Client: Which surface of the target does my nanobody cover? The target is a sigma-70 family RNA polymerase sigma factor from Oligella, possibly just one domain.

Target sequence: MRNTYLDLRLSQWAEYHSKGYLPSIAERVFFGGDNELSRLEREAHRLTKVKRTAAAIESLNDEYKAIIYGRYLAKMTLKRIGEEIGLSSTTVSRRLSEAGYQIQTFFDTH

Starting nanobody: EVQLVESGGGVVQPGGSLRLSCVASRIIFSKYTMAWYRQTPGNQRDWLATITSRGITFYADSVKGRFTVSRDNAKNTVYLQMNSLRPEDTALYYCRDYDNDYWGQGTLVTVSS

In silico complex, binder last:
């Protein structure tokens, strides 16, 4: 992925999805003081970005989704992803770029 | 609303095996990406495995080679086959629907000698 901003967004999405969040934790932090409010606002903004990224990923066809999951969530090499889905690493690399363009289009139109 | 119900948890000795099930209701199961997570006390939930609607699977390094996720769309069910279980696999196991961001209530797995 040559788009650094997109790579950051996908990496942040993968971080949140690797750990899974508990809604009750966010609710408990909400009752903090002013420092907690500023922290809650930053967390909510980051979560909003992650949810938009998740929506973009889920709008992709299944092959593109599999490549994104393999690359960012499972942290596989392109060769390993290709072995899992029956494609050459060169084809996986091309499809990853195509998925990136579709995700960016989603951001621009939603 | 989507309901996810996990089952198959229990007590097993180290080296043993268990098969977890997750049954989904009120969704067309074949359209959705499903995942398994686990949680130990005092920690966040950890992602373990994902299976796409077409059956493509991905695993966390900690369980690769030991756990296998699969799905049976006719039964609206996703499975987690857990082999070579270790005490550190003791946790509450959840399934998750990525599209709707729903979780089940969890099923407890205890690996203890």
């Amino acid at each position: 992925m040559r788009n650094t901003y997109l790579d950051l967004r996908l990496s942040q999405w993968a971080e949140y999805h690797s750990k899974g969040y508990l809604p009750s934790i966010a609710e408990r932090v909400f009752f903090g003081g002013d420092n907690e409010l500023s922290r809650l606002e930053r967390e909510a903004h980051r979560l909003t970005k992650v949810k938009r990224t998740a929506a973009a990923i889920e709008s992709l066809n299944d092959e593109y989704k599999a490549i994104i999951y393999g690359r960012y969530l499972a942290k596989m090499t392109l060769k390993r992803i290709g072995e899992e889905i029956g494609l050459s690493s060169t084809t996986v690399s091309r499809r990853l770029s195509e998925a990136g363009y579709q995700i960016q289009t989603f951001f621009d139109t939603h | 609303e989507v309901q996810l119900v996990e089952s198959g948890g229990g007590v097993v000795q180290p080296g043993g095996s268990l098969r977890l099930s997750c049954v989904a209701s009120r969704i067309i199961f074949s359209k959705y990406t499903m995942a398994w997570y686990r949680q130990t006390p005092g920690n966040q939930r950890d992602w373990l495995a994902t299976i796409t609607s077409r059956g493509i699977t991905f695993y966390a390094d900690s369980v690769k080679g030991r756990f296998t996720v699969s799905r049976d769309n006719a039964k609206n069910t996703v499975y987690l086959q857990m082999n070579s279980l270790r005490p550190e696999d003791t946790a509450l196991y959840y399934c998750r629907d990525y599209d709707n961001d729903y979780w089940g209530q969890g099923t407890l797995v205890t690996v203890s000698s």

Consultant: The site is mostly helical, spanning target residues 17 to 21 and parts of 58 to 85, with charged, aromatic and small nonpolar side chains. Numbering is sequential along each chain, not by an antibody scheme. All structures and binding changes here are computed predictions, not observations. The starting nanobody, our first working design, has no reliable placement on the target.

Client: What is the expected outcome of R54K?

Consultant: Binding is likely impaired. This CDR2 substitution keeps the positive charge on a slimmer side chain. Neither version docks convincingly, so contacts offer no explanation.

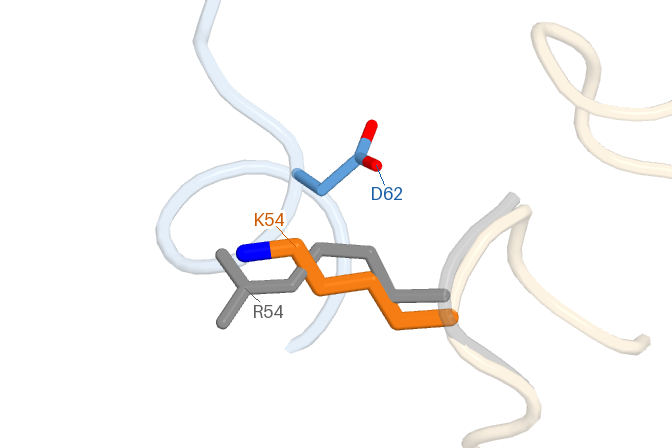
R54K near target D62, with the old side chain gray, the new one orange and target residues blue. Each close-up shows one of several predicted models, with close polar atoms joined by dashes; the text counts only contacts that most of the models share.

Client: Does T57N+F58H cost us any binding?

Consultant: Yes, a loss is predicted. The mutant puts an amide and a more polar ring into CDR2, but its placement stays uncertain, and neither substitution can be singled out.

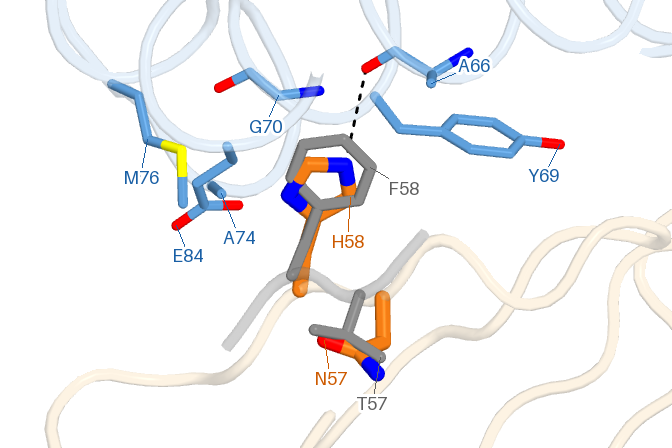
T57N+F58H with target A66, Y69, G70, A74, M76 and E84.

Client: Does T33R do anything to binding?

Consultant: Yes, it is expected to weaken it. A small CDR1 hydroxyl side chain becomes long and charged, and there is still no dependable complex to interpret.

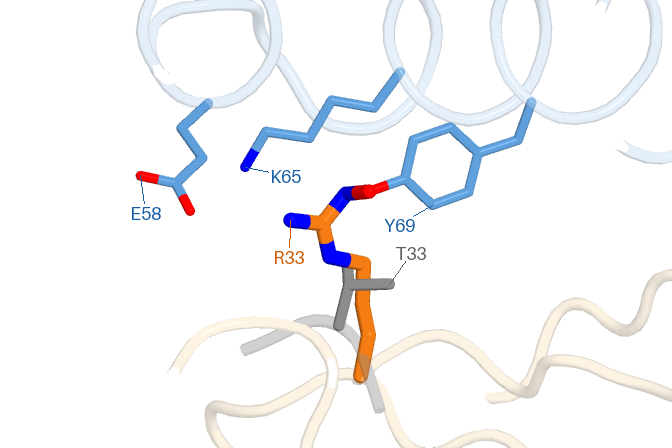
T33R with target E58, K65 and Y69.

Client: Does T50D+R54N undermine the working design?

Consultant: Yes, according to the predictions. Both substitutions make CDR2 more negative, by adding an acid and removing a base. With docking unresolved, the cause is unclear.

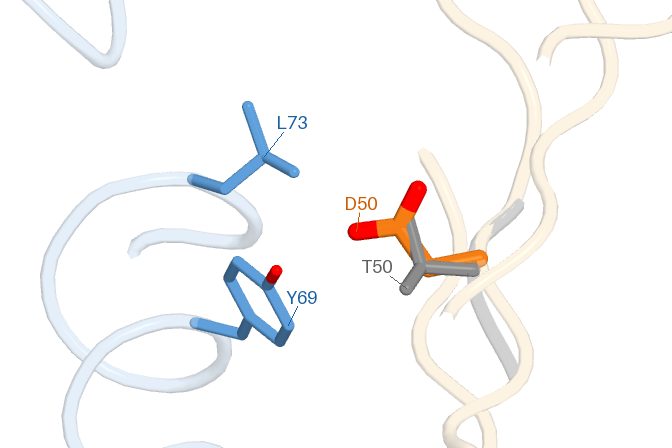
T50D with target Y69 and L73.

Client: If the binder carried Y98M+D99T, would binding get stronger?

Consultant: Yes, it is predicted to, and a well-defined complex appears. In CDR3, M98 lies against target H17 and Y69, while T99 hydrogen-bonds to target E58. Flexible methionine may fit between the rings, and removing aspartate may relieve repulsion from E58, though the credit belongs to the pair. This becomes the working design.

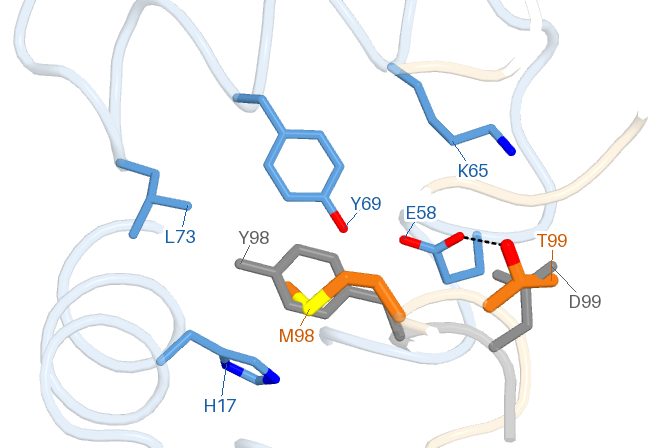
Y98M+D99T with target H17, E58, K65, Y69 and L73.

Client: How is F58Y expected to compare?

Consultant: Binding is likely worse. Binder F58 in CDR2 rests on target A66, Y69, G70, A74 and M76, and with tyrosine the placement becomes uncertain again. That largely nonpolar patch may not accommodate the extra hydroxyl.

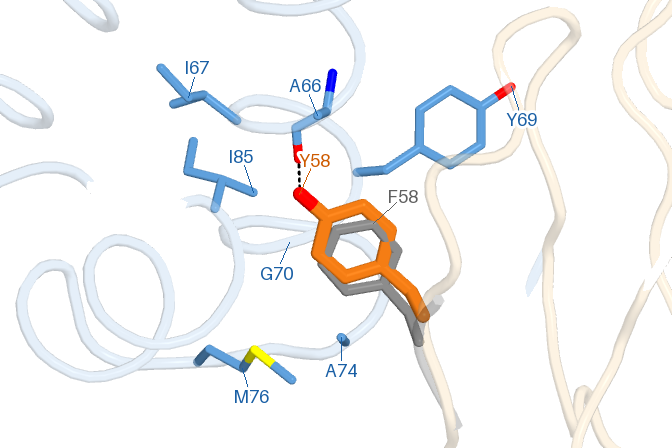
F58Y with target A66, I67, Y69, G70, A74, M76 and I85.

Client: Does S53Y cost us anything?

Consultant: No, it gains predicted binding. Binder S53 in CDR2 hydrogen-bonds to target D62 through both backbone and side chain, whereas tyrosine only grazes it. However, binder T33 gains a hydrogen bond to target K65, and binder T52 settles against D62, so the benefit may be indirect. We keep Y53.

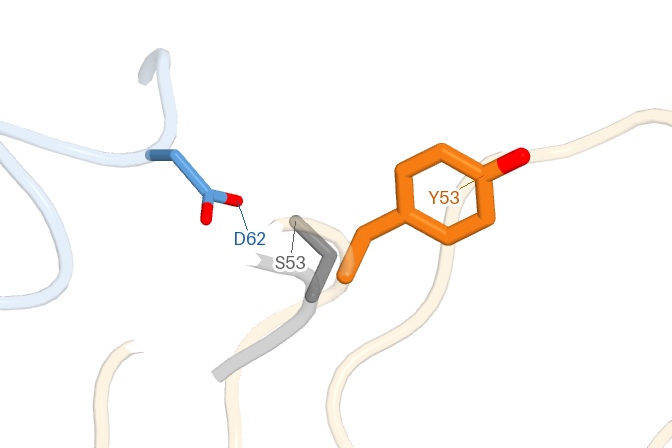
S53Y beside target D62.

Client: Does T33I make any difference?

Consultant: Yes, it weakens modelled binding greatly. Binder T33 hydrogen-bonds to target E58 and K65 and leans on Y69. Isoleucine keeps only the Y69 contact, and although binder Y53 now meets K65, binder T52 loses its packing against D62. The small hydroxyl side chain seems important, which also fits the T33R result.

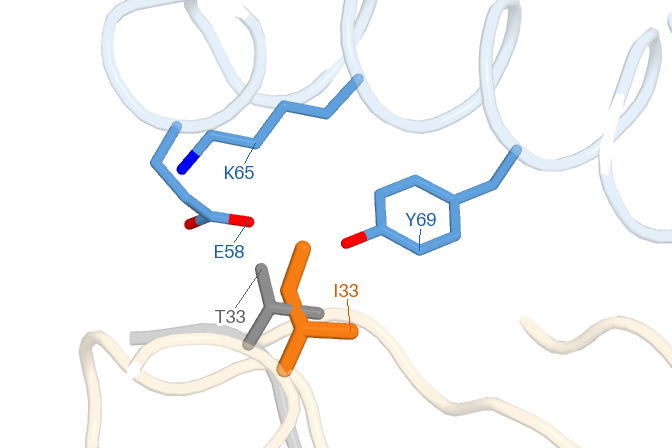
T33I with target E58, K65 and Y69.

Client: Does M98T+T99R undermine what the working design does well?

Consultant: Yes, severely, by prediction. Binder M98 contacts target H17 and Y69, and T99 bonds to target E58, but the mutant has no trustworthy placement. Threonine may be too short at 98, or arginine too bulky at 99 despite the nearby acid; the two cannot be separated.

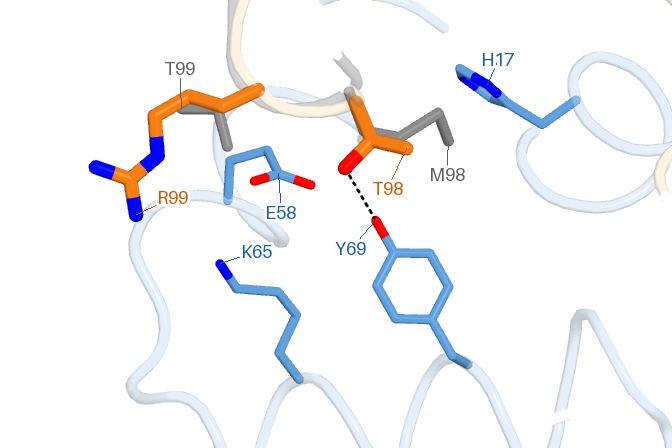
M98T+T99R with target H17, E58, K65 and Y69.

Client: Would G55R make binding stronger?

Consultant: No, it is expected to weaken instead. Binder G55 brushes target D62, while arginine finds no lasting partner, and framework Q44 loses contact with target K19. Perhaps this part of CDR2 needs glycine's backbone freedom.

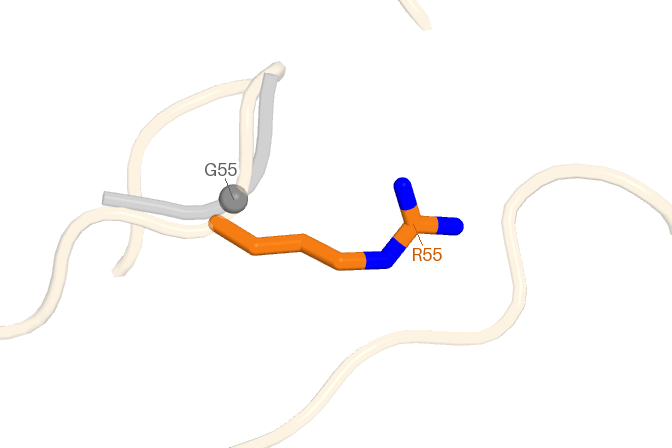
G55R, with no target residue close enough to draw.

Client: What is the outlook for R54K on the current working design?

Consultant: Binding is likely improved, so we keep K54. Arginine and lysine both lie against target D62, whose charge suits either, so the contacts do not explain the gain. The same substitution scored worse in the starting nanobody, suggesting that its effect depends on the surrounding sequence.

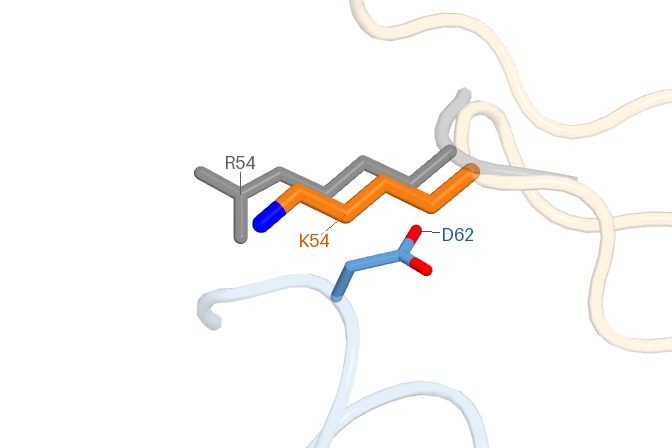
R54K beside target D62.

Client: Does T52S+R96H cost us binding?

Consultant: Yes, a large loss is predicted. In CDR2, serine keeps T52's hydrogen bond to target D62 but loses its contact with A66. In CDR3, histidine gives up R96's light touch on target H17 and G20. Binder F58 also leaves target A74. A new salt bridge from binder K64 to target E84, and binder M98 reaching target L73, evidently do not compensate. Either substitution could be responsible.

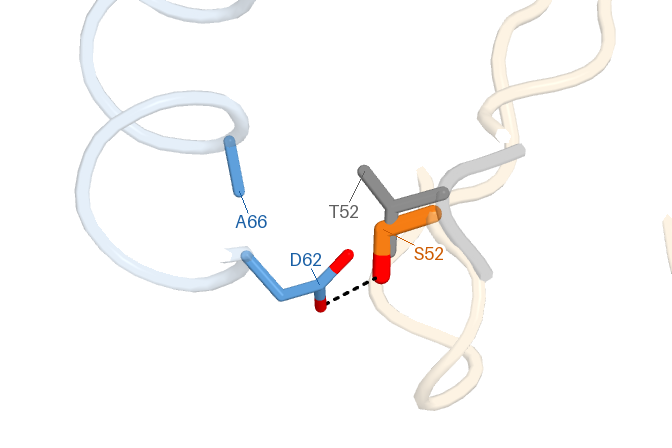
T52S with target D62 and A66.

Client: Does going back with Y53S do anything?

Consultant: Yes, it lowers predicted binding. Both residues hydrogen-bond to target D62 through the backbone, and serine replaces tyrosine's packing there with a side-chain hydrogen bond. Tyrosine is favored in both comparisons, so its bulk may matter more than that bond.

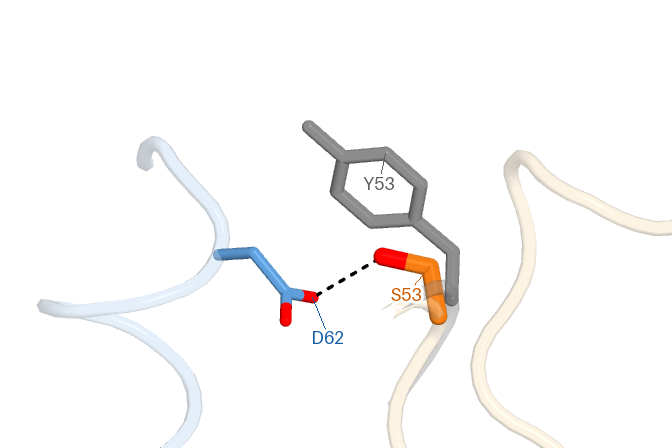
Y53S beside target D62.

Client: Does I56V+F58V undermine the working design?

Consultant: No, it is predicted to build on it. Both CDR2 side chains shrink: position 56 keeps target A66 but loses I85, and position 58 keeps only Y69 from its broad patch. Meanwhile, framework K64 forms a salt bridge with target E84. Less bulk may let the nanobody sit differently. Both substitutions go forward.

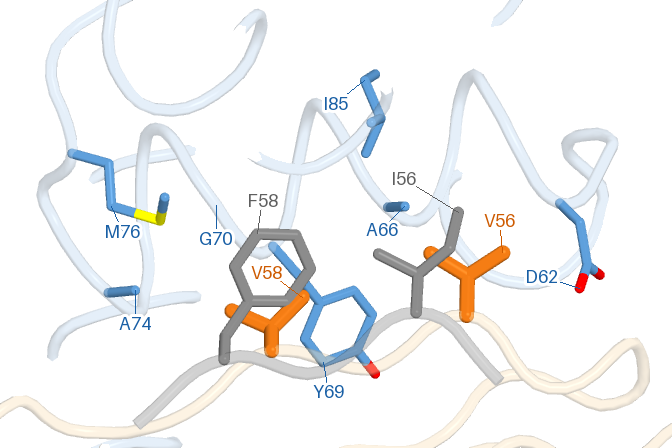
I56V+F58V with target D62, A66, Y69, G70, A74, M76 and I85.

Client: If the binder carried V56I, would binding get stronger?

Consultant: Yes, it is expected to, and we keep it. Valine touches target A66, while the longer isoleucine also reaches D62. This mutant differs from the working design before I56V+F58V only by F58V, so that earlier gain appears to come from position 58.

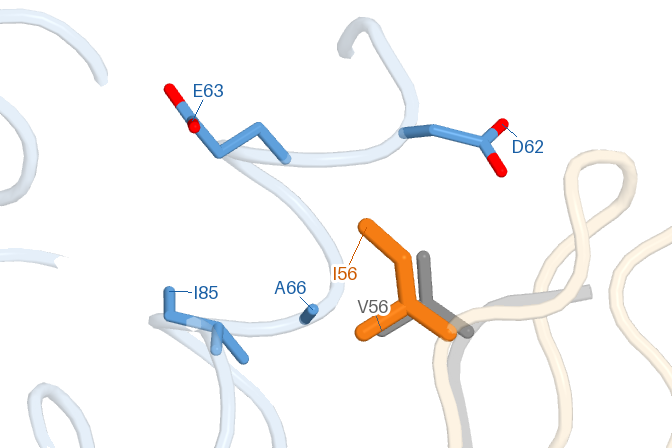
V56I with target D62, E63, A66 and I85.

Client: What is the expected result of K31I?

Consultant: Binding is likely comparable. Neither side chain at this CDR1 position holds a contact with the target. Binder T33 picks up packing with target E58, and binder V58 with target A66, without a clear benefit. K31 stays.

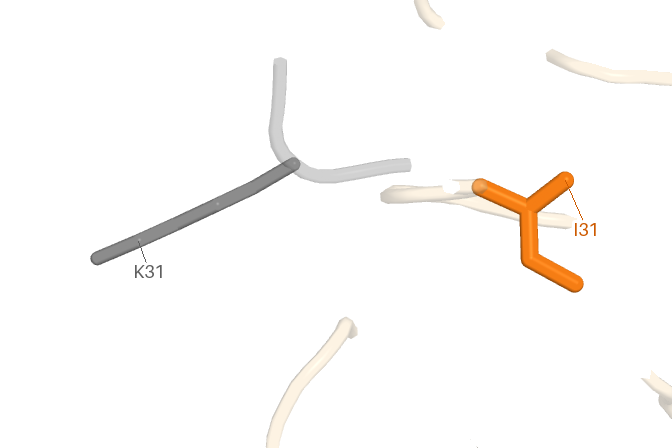
K31I, with the old binder laid onto the new pose and no target residue close enough to draw.

Client: Does R96G cost us anything?

Consultant: Yes, predicted binding falls sharply. Binder R96 only skims target H17 and G20, and glycine contacts neither, yet the effects spread. Binder T33 loses its hydrogen bond to target K65. Framework Y37 trades its bond to the H17 backbone for other contacts with that residue, and framework R45 bonds to the backbone of target Y16. Arginine may brace the surrounding interface, which would also fit the mutant containing R96H.

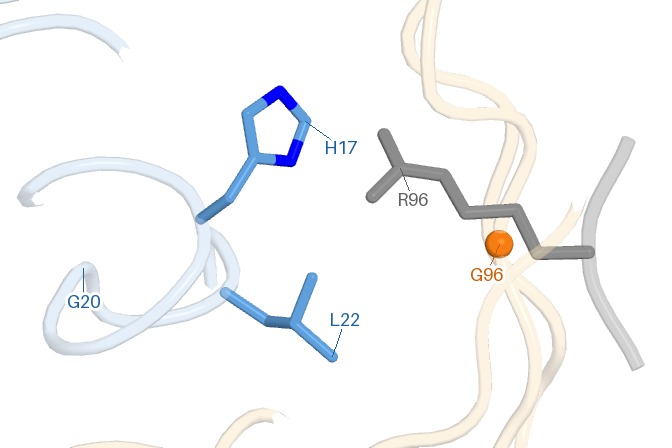
R96G with target H17, G20 and L22.

Client: Which design comes out best overall?

Consultant: The one carrying S53Y+R54K+F58V+Y98M+D99T. It has a confidently modelled interface and is predicted to bind far better than the start.

Final sequence: EVQLVESGGGVVQPGGSLRLSCVASRIIFSKYTMAWYRQTPGNQRDWLATITYKGITVYADSVKGRFTVSRDNAKNTVYLQMNSLRPEDTALYYCRDMTNDYWGQGTLVTVSS

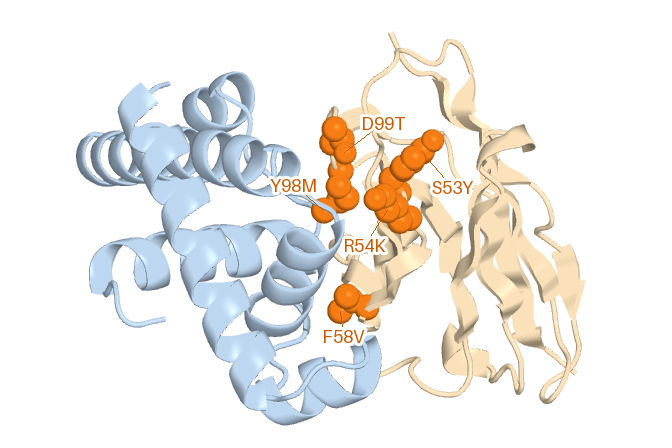
The final complex, with the target pale blue, the binder pale orange and side chains that differ from the start as orange spheres.

Client: What does this target want from a binder?

Consultant: The predictions favor small hydroxyl side chains facing its charges: binder T33 for target E58 and K65, T99 for E58, and T52 for D62. Around target D62 and A66, they favor binder Y53, K54 and I56, with glycine kept at 55. Target Y69 suits modest nonpolar surfaces, supplied by binder T50, V58 and M98, the last also reaching target H17.

The framework contributes too, though no mutant tests it. Binder Y37, residues 44 to 47 and W103 line target residues 17 to 21, including a salt bridge from binder D46 to target K19, while binder K64 pairs with target E84.

The predictions argue against isoleucine or arginine at binder position 33, arginine at 55, and an aromatic ring at 58, especially a polar one. They also favor keeping binder R96, however little of the target it touches.